# Mutating a minibinder against a Bacillales ATPase

The target is an ATPase from Bacillales, possibly just one domain of it. Its site is a largely helical, hydrophobic patch with positively charged residues at one end.

Target sequence: MVDVFTEITINCPREQVSEYAANPDKAPEWYVNINSAEWQTPKPLQVGSKIAFKANFLGRQLAYVYEVTEFSPGHKLVMRTANGPFPMETTYTWDSGGSSRTTRMTLRNKGNPAGFSMIFSPFMSLMMKRANQKDLNKVKLIMETRL

Starting binder, 71 residues: SIEEVKEFTRVFFELLRKLIRVYKKLLKAYKKAGPNSKKGKKLKKQLKELVQAIIDLILMYYEFLVDEANN

Predicted complex (target, then binder):
Amino acid sequence: MVDVFTEITINCPREQVSEYAANPDKAPEWYVNINSAEWQTPKPLQVGSKIAFKANFLGRQLAYVYEVTEFSPGHKLVMRTANGPFPMETTYTWDSGGSSRTTRMTLRNKGNPAGFSMIFSPFMSLMMKRANQKDLNKVKLIMETRL
Amino acid sequence: SIEEVKEFTRVFFELLRKLIRVYKKLLKAYKKAGPNSKKGKKLKKQLKELVQAIIDLILMYYEFLVDEANN
Repeated sequence: MVDVFTEITINCPREQVSEYAANPDKAPEWYVNINSAEWQTPKPLQVGSKIAFKANFLGRQLAYVYEVTEFSPGHKLVMRTANGPFPMETTYTWDSGGSSRTTRMTLRNKGNPAGFSMIFSPFMSLMMKRANQKDLNKVKLIMETRL
Repeated sequence: SIEEVKEFTRVFFELLRKLIRVYKKLLKAYKKAGPNSKKGKKLKKQLKELVQAIIDLILMYYEFLVDEANN
């Protein structure tokens, strides 16, 4: 099993951070490995929304379809996919970072690799942690330099 | 960082050694079973999947090193 948790404090109000980070159209701006997002269901974002992401995985461009399974605007977003390298569930949360002008953003990726990929789950977890930390740093940079 | 490189390298070689050990065992079983048997055809599929897993592990480590060198 892979279960990677990352977090960051962003000097930007929660509503602004969550509105940006929860928007699938913005994912390519801050995710290191996502090239594009294509809506498969009508806007706006809601439980049941499906978004096809094109991402780089080990030098290959892959497409995953994520489905929103939980959405509390400004607070939480949960998405799940059955395809990609293996089944994954991605959870975002946004909380006060200690003031109304700061945000604590978290990102949790859970997955269950199968077959021989199970053997290198620890290495995969290390790589994912590194990538997710860079992703969150990018959100921080974007949010903190907009003004 | 130097500590991240040490950690990634240690884990990488440990996992690679384990995967190569499995590969050698499956290859030996495949040669015994013969390529046209039911067992041999199953083992051939498993060997292909294992080779891909080894390649994926090597590529992940390579990408980590390139990223460290560029940052």

The patch includes target F116, I119, F120, F123, L126 and M127, with target L58 on a neighboring loop and R130 and K134 at the charged end. Two binder helices lie against it. All structures and outcomes here come from computation, so experiments might find different effects on binding.

Each step mutates the incumbent, the best binder so far. Residues numbered above 71 always belong to the target.

## Step 1: L50->F and D56->I

What do L50->F and D56->I do in helix 2?

Prediction: The pair ranks higher and becomes the incumbent. Binder F50 meets target F116, as the leucine does. Position 56 trades contact with target L58 and a salt bridge to target R60 for contact with F120. Added hydrophobic burial may outweigh the lost bridge, but neither mutation can be credited alone.

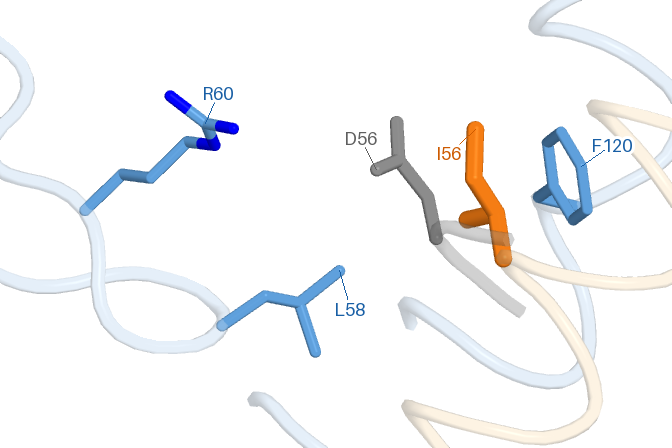
D56->I, with the old side chain gray, the new one orange, and target L58, R60 and F120 blue. In every panel, a dashed line is a polar contact in that particular model; the text goes by what most predictions agree on, which may be fewer bonds.

## Step 2: F8->I and F50->L

What if F8->I in helix 1 accompanies the reversal F50->L?

Prediction: The design ranks lower and is dropped. Binder I8 reaches target F123 and M127 but loses L126, as do binder E7 and V11. L50 still touches F116. Poorer coverage of L126 may contribute.

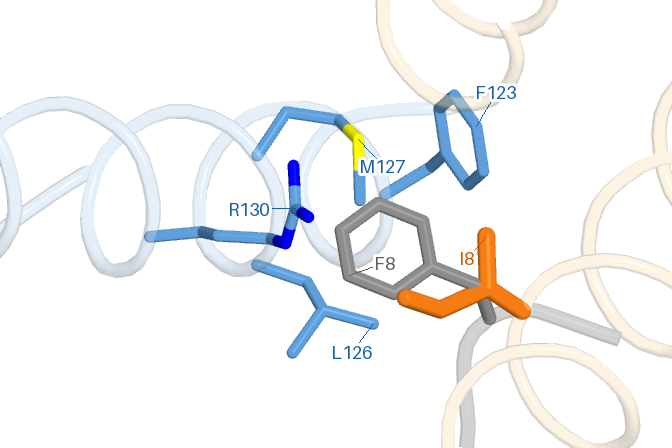
F8->I beside target F123, L126, M127 and R130.

## Step 3: L15->S

How does L15->S in helix 1 fare?

Prediction: Predicted affinity rises, and S15 is carried forward. The leucine only grazes target I119, P122 and F123, whereas serine sits against F120. Elsewhere, binder F8 gains R130, F50 gains I119 and F64 gains M127, which binder M60 loses. A smaller residue may let the helices settle more snugly.

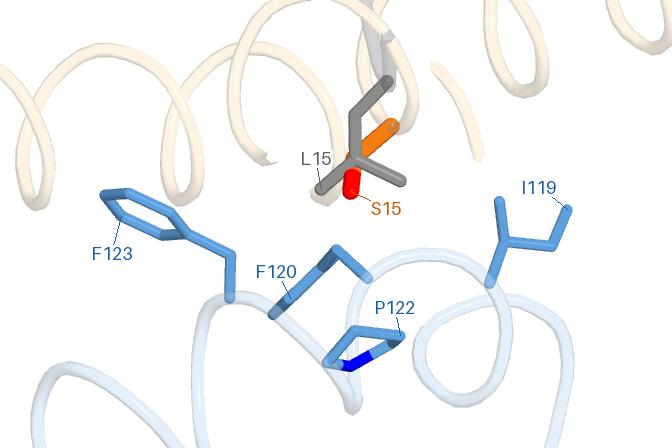
L15->S among target I119, F120, P122 and F123.

## Step 4: I56->D and F64->H

What follows from I56->D and F64->H in helix 2?

Prediction: The calculation strongly disfavors the pair. In the incumbent, binder I56 now rests on target F57 and L58; aspartate merely brushes the latter. H64 keeps the phenylalanine's contact with R130 but not M127. Both mutations put polar groups by hydrophobic surface, a plausible cost.

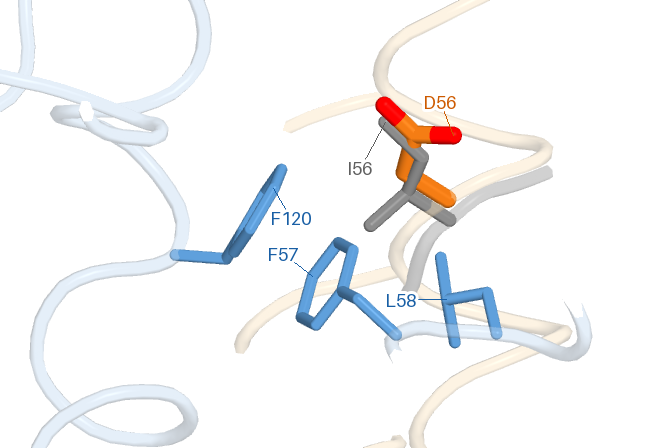
I56->D near target F57, L58 and F120.

## Step 5: I2->K

Does I2->K, at the start of helix 1, matter?

Prediction: The ranking is about level, so the incumbent stays. Neither side chain makes a lasting target contact, which fits the indifference to added charge.

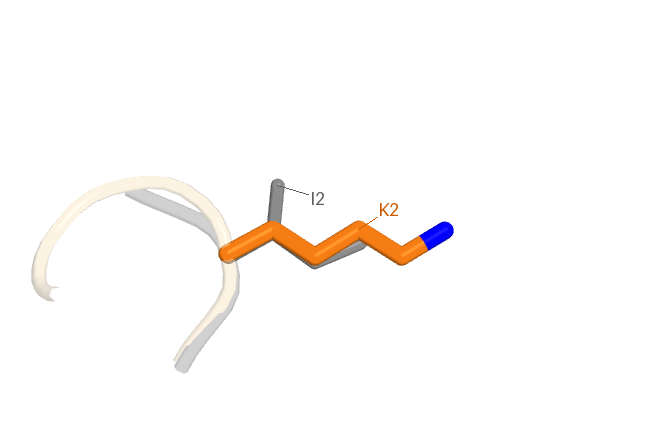
I2->K, with no target residue close enough to draw.

## Step 6: E7->F and M60->F

What happens when E7->F and M60->F add a ring to each helix?

Prediction: Predicted affinity falls sharply. In the incumbent, binder E7 touches L126, and binder M60 lies among target F57, L58, F120 and F123. The mutant cannot be placed reliably, so its contacts offer no explanation. A rigid ring might fit poorly where flexible methionine sits, but either mutation could be responsible.

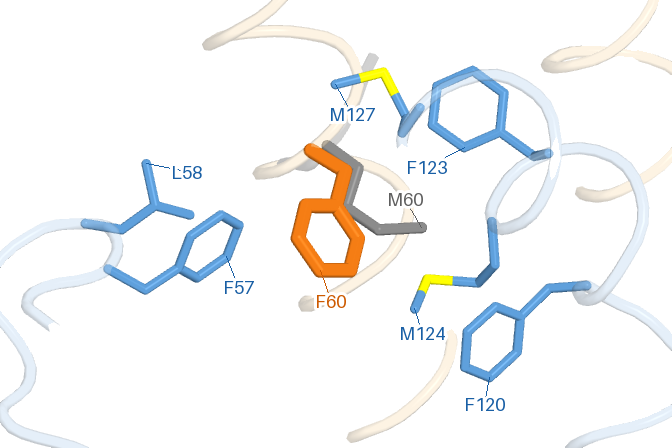
M60->F with target F57, L58, F120, F123, M124 and M127.

## Step 7: Y61->N

Where does Y61->N in helix 2 rank?

Prediction: It ranks lower than the incumbent. Both residues touch target F123, and binder M60 even gains M124 and M127. A small polar amide is probably a poorer partner for F123 than an aromatic ring.

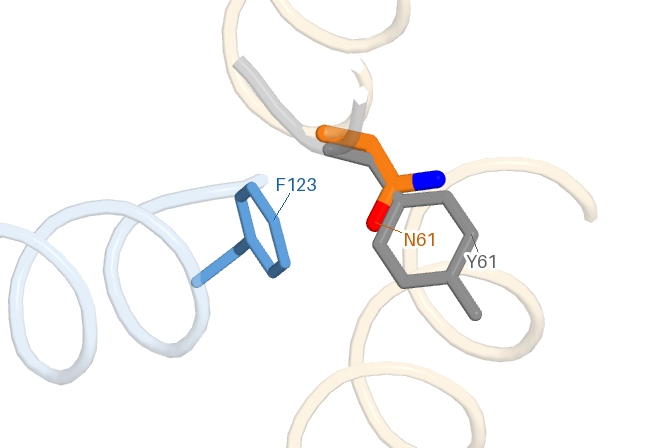
Y61->N next to target F123.

## Step 8: L59->F and F64->Y

How does helix 2 take L59->F with F64->Y?

Prediction: The combination is disfavored by the calculation. Binder position 59 still meets target L58, position 64 still meets M127 and R130, and binder M60 adds M127. These contacts do not explain the decline.

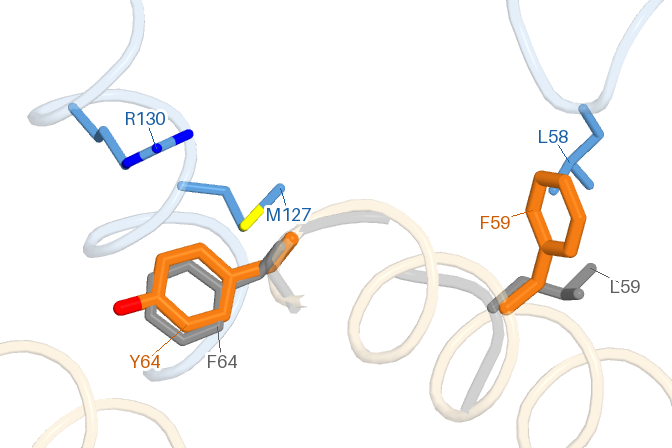
F64->Y and L59->F with target L58, M127 and R130.

## Step 9: E49->K

What does the charge reversal E49->K do in helix 2?

Prediction: Predicted affinity is essentially unchanged, and E49 stays. Glutamate and lysine both lean on target F116, presumably through their carbon stems, so the sign of the charge seems unimportant.

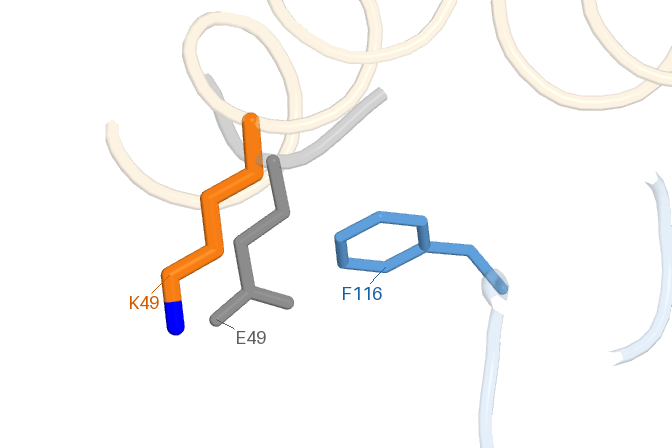
E49->K beside target F116.

## Step 10: L19->W and E49->W

What comes of L19->W in helix 1 and E49->W in helix 2?

Prediction: This design ranks far lower. Binder W19 adds F120 to the leucine's I119 contact, while position 49 leaves F116 for P85 and S117. Binder S15 swaps F120 for a hydrogen bond to the I119 backbone, and binder M60 loses F120 and F123. The bulky rings appear to shift the binder, with new contacts failing to replace central ones.

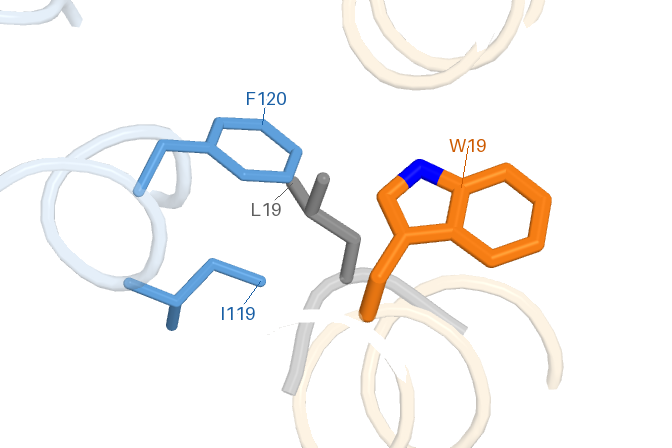
L19->W near target I119 and F120, with the old binder laid onto the new pose.

## Step 11: D67->Y

What is the effect of D67->Y, late in helix 2?

Prediction: Predicted affinity falls steeply. Binder D67 forms salt bridges with target R130 and K134. Tyrosine touches both and hydrogen-bonds to K134, but carries no negative charge. The lost charge pairing is a likely cause, though binder M60 also parts from target F57 and F120.

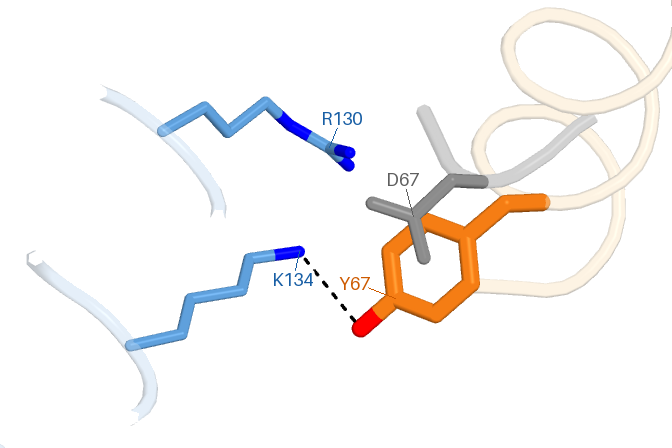
D67->Y facing target R130 and K134.

## Step 12: L57->A and E63->D

How does trimming helix 2 side chains by L57->A and E63->D turn out?

Prediction: The result is roughly a tie, and the incumbent stands. Binder A57 keeps F120 but gives up F123, while position 63 skims target L58 either way. New contacts from binder F12 to F120 and L19 to F116 may compensate.

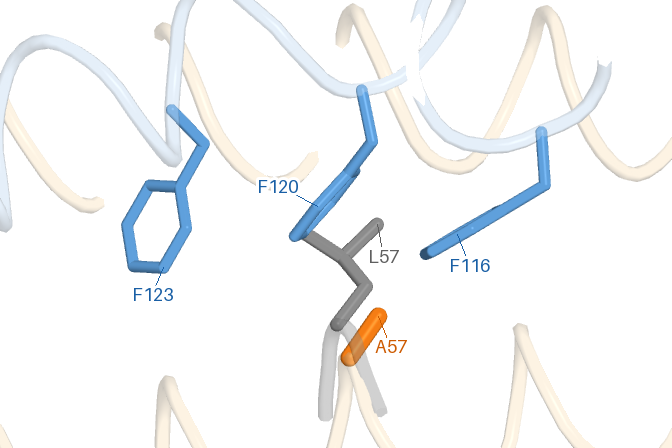
L57->A with target F116, F120 and F123.

## Step 13: F8->S and D67->I

What about F8->S in helix 1 together with D67->I in helix 2?

Prediction: The pair is heavily disfavored by the calculation. Binder F8 spans target F123, L126, M127 and R130; serine offers only a hydrogen bond to R130. I67 touches K134 but cannot form the aspartate's salt bridges. Binder E68 also loses its bridge to R130, although E7 gains one. Hydrophobic and electrostatic losses may both count.

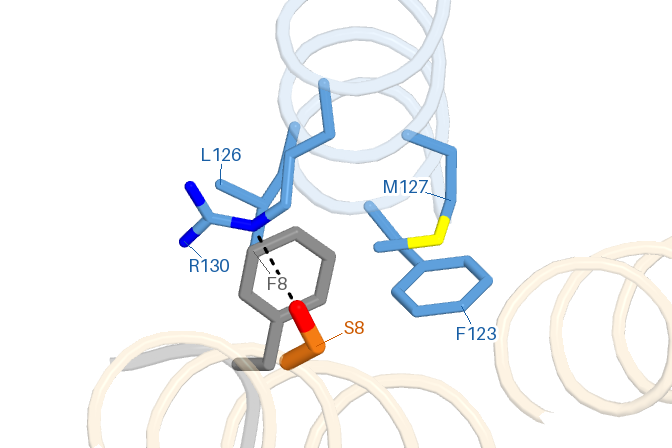
F8->S near target F123, L126, M127 and R130.

## Step 14: Y61->H

How does a different ring, Y61->H, compare in helix 2?

Prediction: Histidine ranks lower. Like tyrosine and asparagine, it touches target F123, so contact alone cannot separate them. Tyrosine's larger, more hydrophobic ring may suit this spot better.

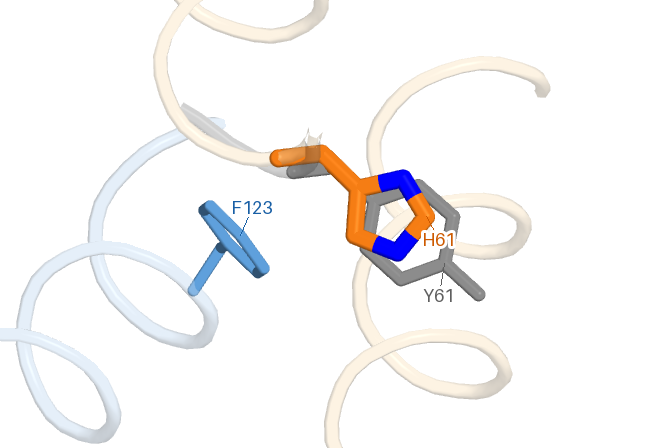
Y61->H beside target F123.

## Step 15: F8->I and L59->F

What results from combining F8->I in helix 1 with L59->F in helix 2?

Prediction: Predicted affinity falls. Binder I8 retains L126 and M127 but misses F123 and R130, and S15 loses F120. Position 59 stays on target L58. Isoleucine seems to lack the ring's reach, though neither mutation is tested alone.

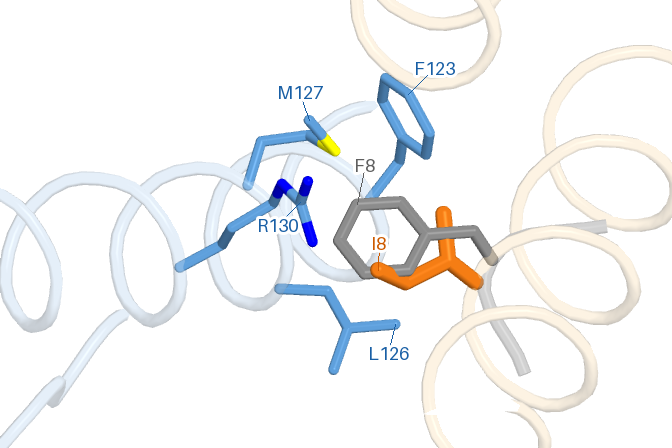
F8->I among target F123, L126, M127 and R130.

## Step 16: L19->E and E49->F

Where do L19->E in helix 1 and E49->F in helix 2 leave the design?

Prediction: It ranks lower. Binder position 19 gives up I119 and only skirts F120 and S121. F49 finds no stable partner in place of F116, and binder F50 loses that ring too. A charge beside hydrophobic surface may help loosen this end of the interface.

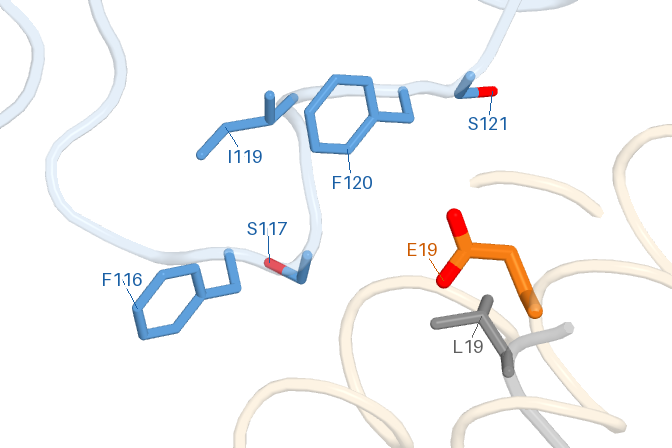
L19->E with target F116, S117, I119, F120 and S121.

## Step 17: F8->E

What does F8->E do by itself in helix 1?

Prediction: The calculation strongly disfavors it. No dependable bound arrangement emerges, so the new contacts are unknown. Glutamate could in principle pair with target R130, but probably cannot replace a ring lying across F123, L126 and M127.

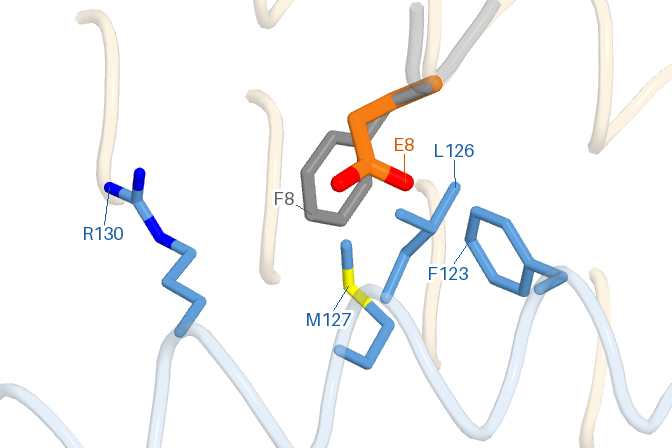
F8->E beside target F123, L126, M127 and R130.

## Step 18: P35->K and F50->V

How do P35->K in the binder's loop and F50->V in helix 2 fare?

Prediction: The pair is favored by the calculation and becomes the incumbent. Position 35 has no persistent target contact before or after. Binder V50 keeps F116 and lets go of I119, while binder V22 and L26 now reach F116. Valine may leave that ring room to nestle between the helices, though a loop effect cannot be excluded.

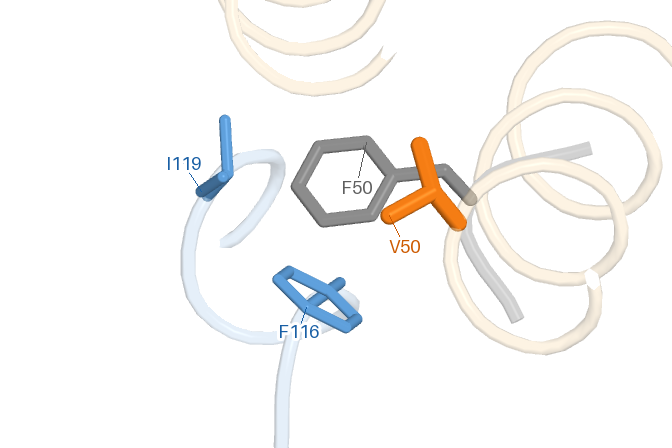
F50->V near target F116 and I119.

## Step 19: Q46->M and D67->Y

What happens when Q46->M joins D67->Y in helix 2?

Prediction: The design ranks lower than the new incumbent. Binder position 46 touches F116 either way. Y67 again replaces salt bridges to R130 and K134 with plain contact and a hydrogen bond to K134. Given step 11, the missing charge is the likelier cause.

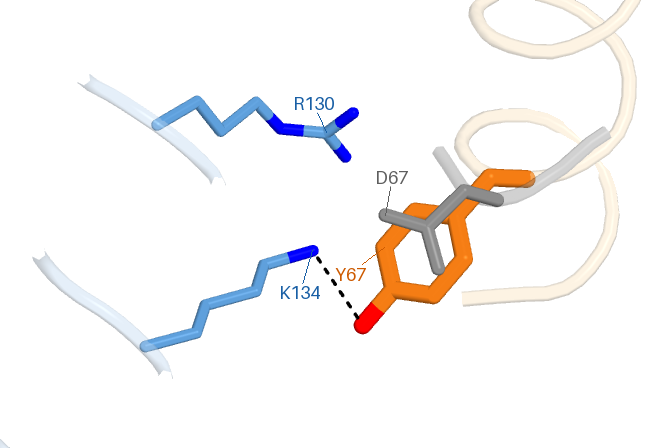
D67->Y next to target R130 and K134.

## The resulting design

The best design comes from step 18 and ranks far higher than the start, with a confidently predicted interface. It carries L15->S, P35->K, L50->V and D56->I.

Final binder: SIEEVKEFTRVFFESLRKLIRVYKKLLKAYKKAGKNSKKGKKLKKQLKEVVQAIIILILMYYEFLVDEANN

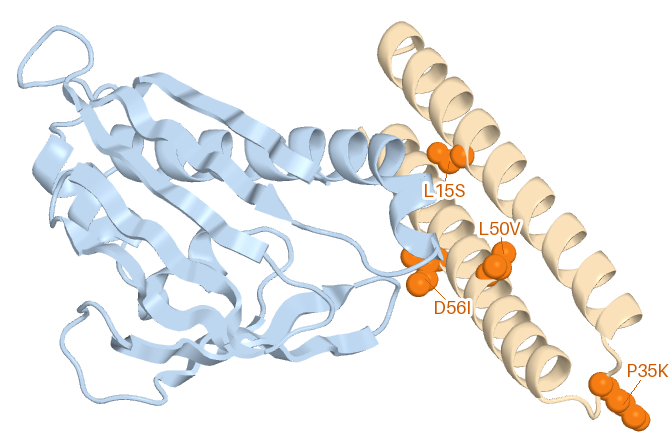
The final complex, with the target pale blue, the binder pale orange and side chains that differ from the start as orange spheres.

## What does this target want from a binder?

The predictions favor hydrophobic coverage of the patch's center. Binder F8 spans target F123 through R130, and every design replacing it ranks lower. Binder Y61 outranks smaller polar residues against F123. Binder I56, M60 and F64 cover F120, F123 and M127 between them, and L19 meets I119, though the evidence for these positions comes from paired mutations.

Fit appears to matter more than bulk. Serine is favored over leucine at binder position 15, and the best design surrounds target F116 with modest side chains such as V22, L26, V50 and A53. At the charged end, the predictions favor aspartate at binder position 67, pairing with R130 and K134, while binder E4 and E68 also bridge to R130.

They argue against removing that aspartate, replacing hydrophobic residues at positions 8, 19, 56 and 64 with polar ones, and crowding the interface with pairs of new aromatic rings.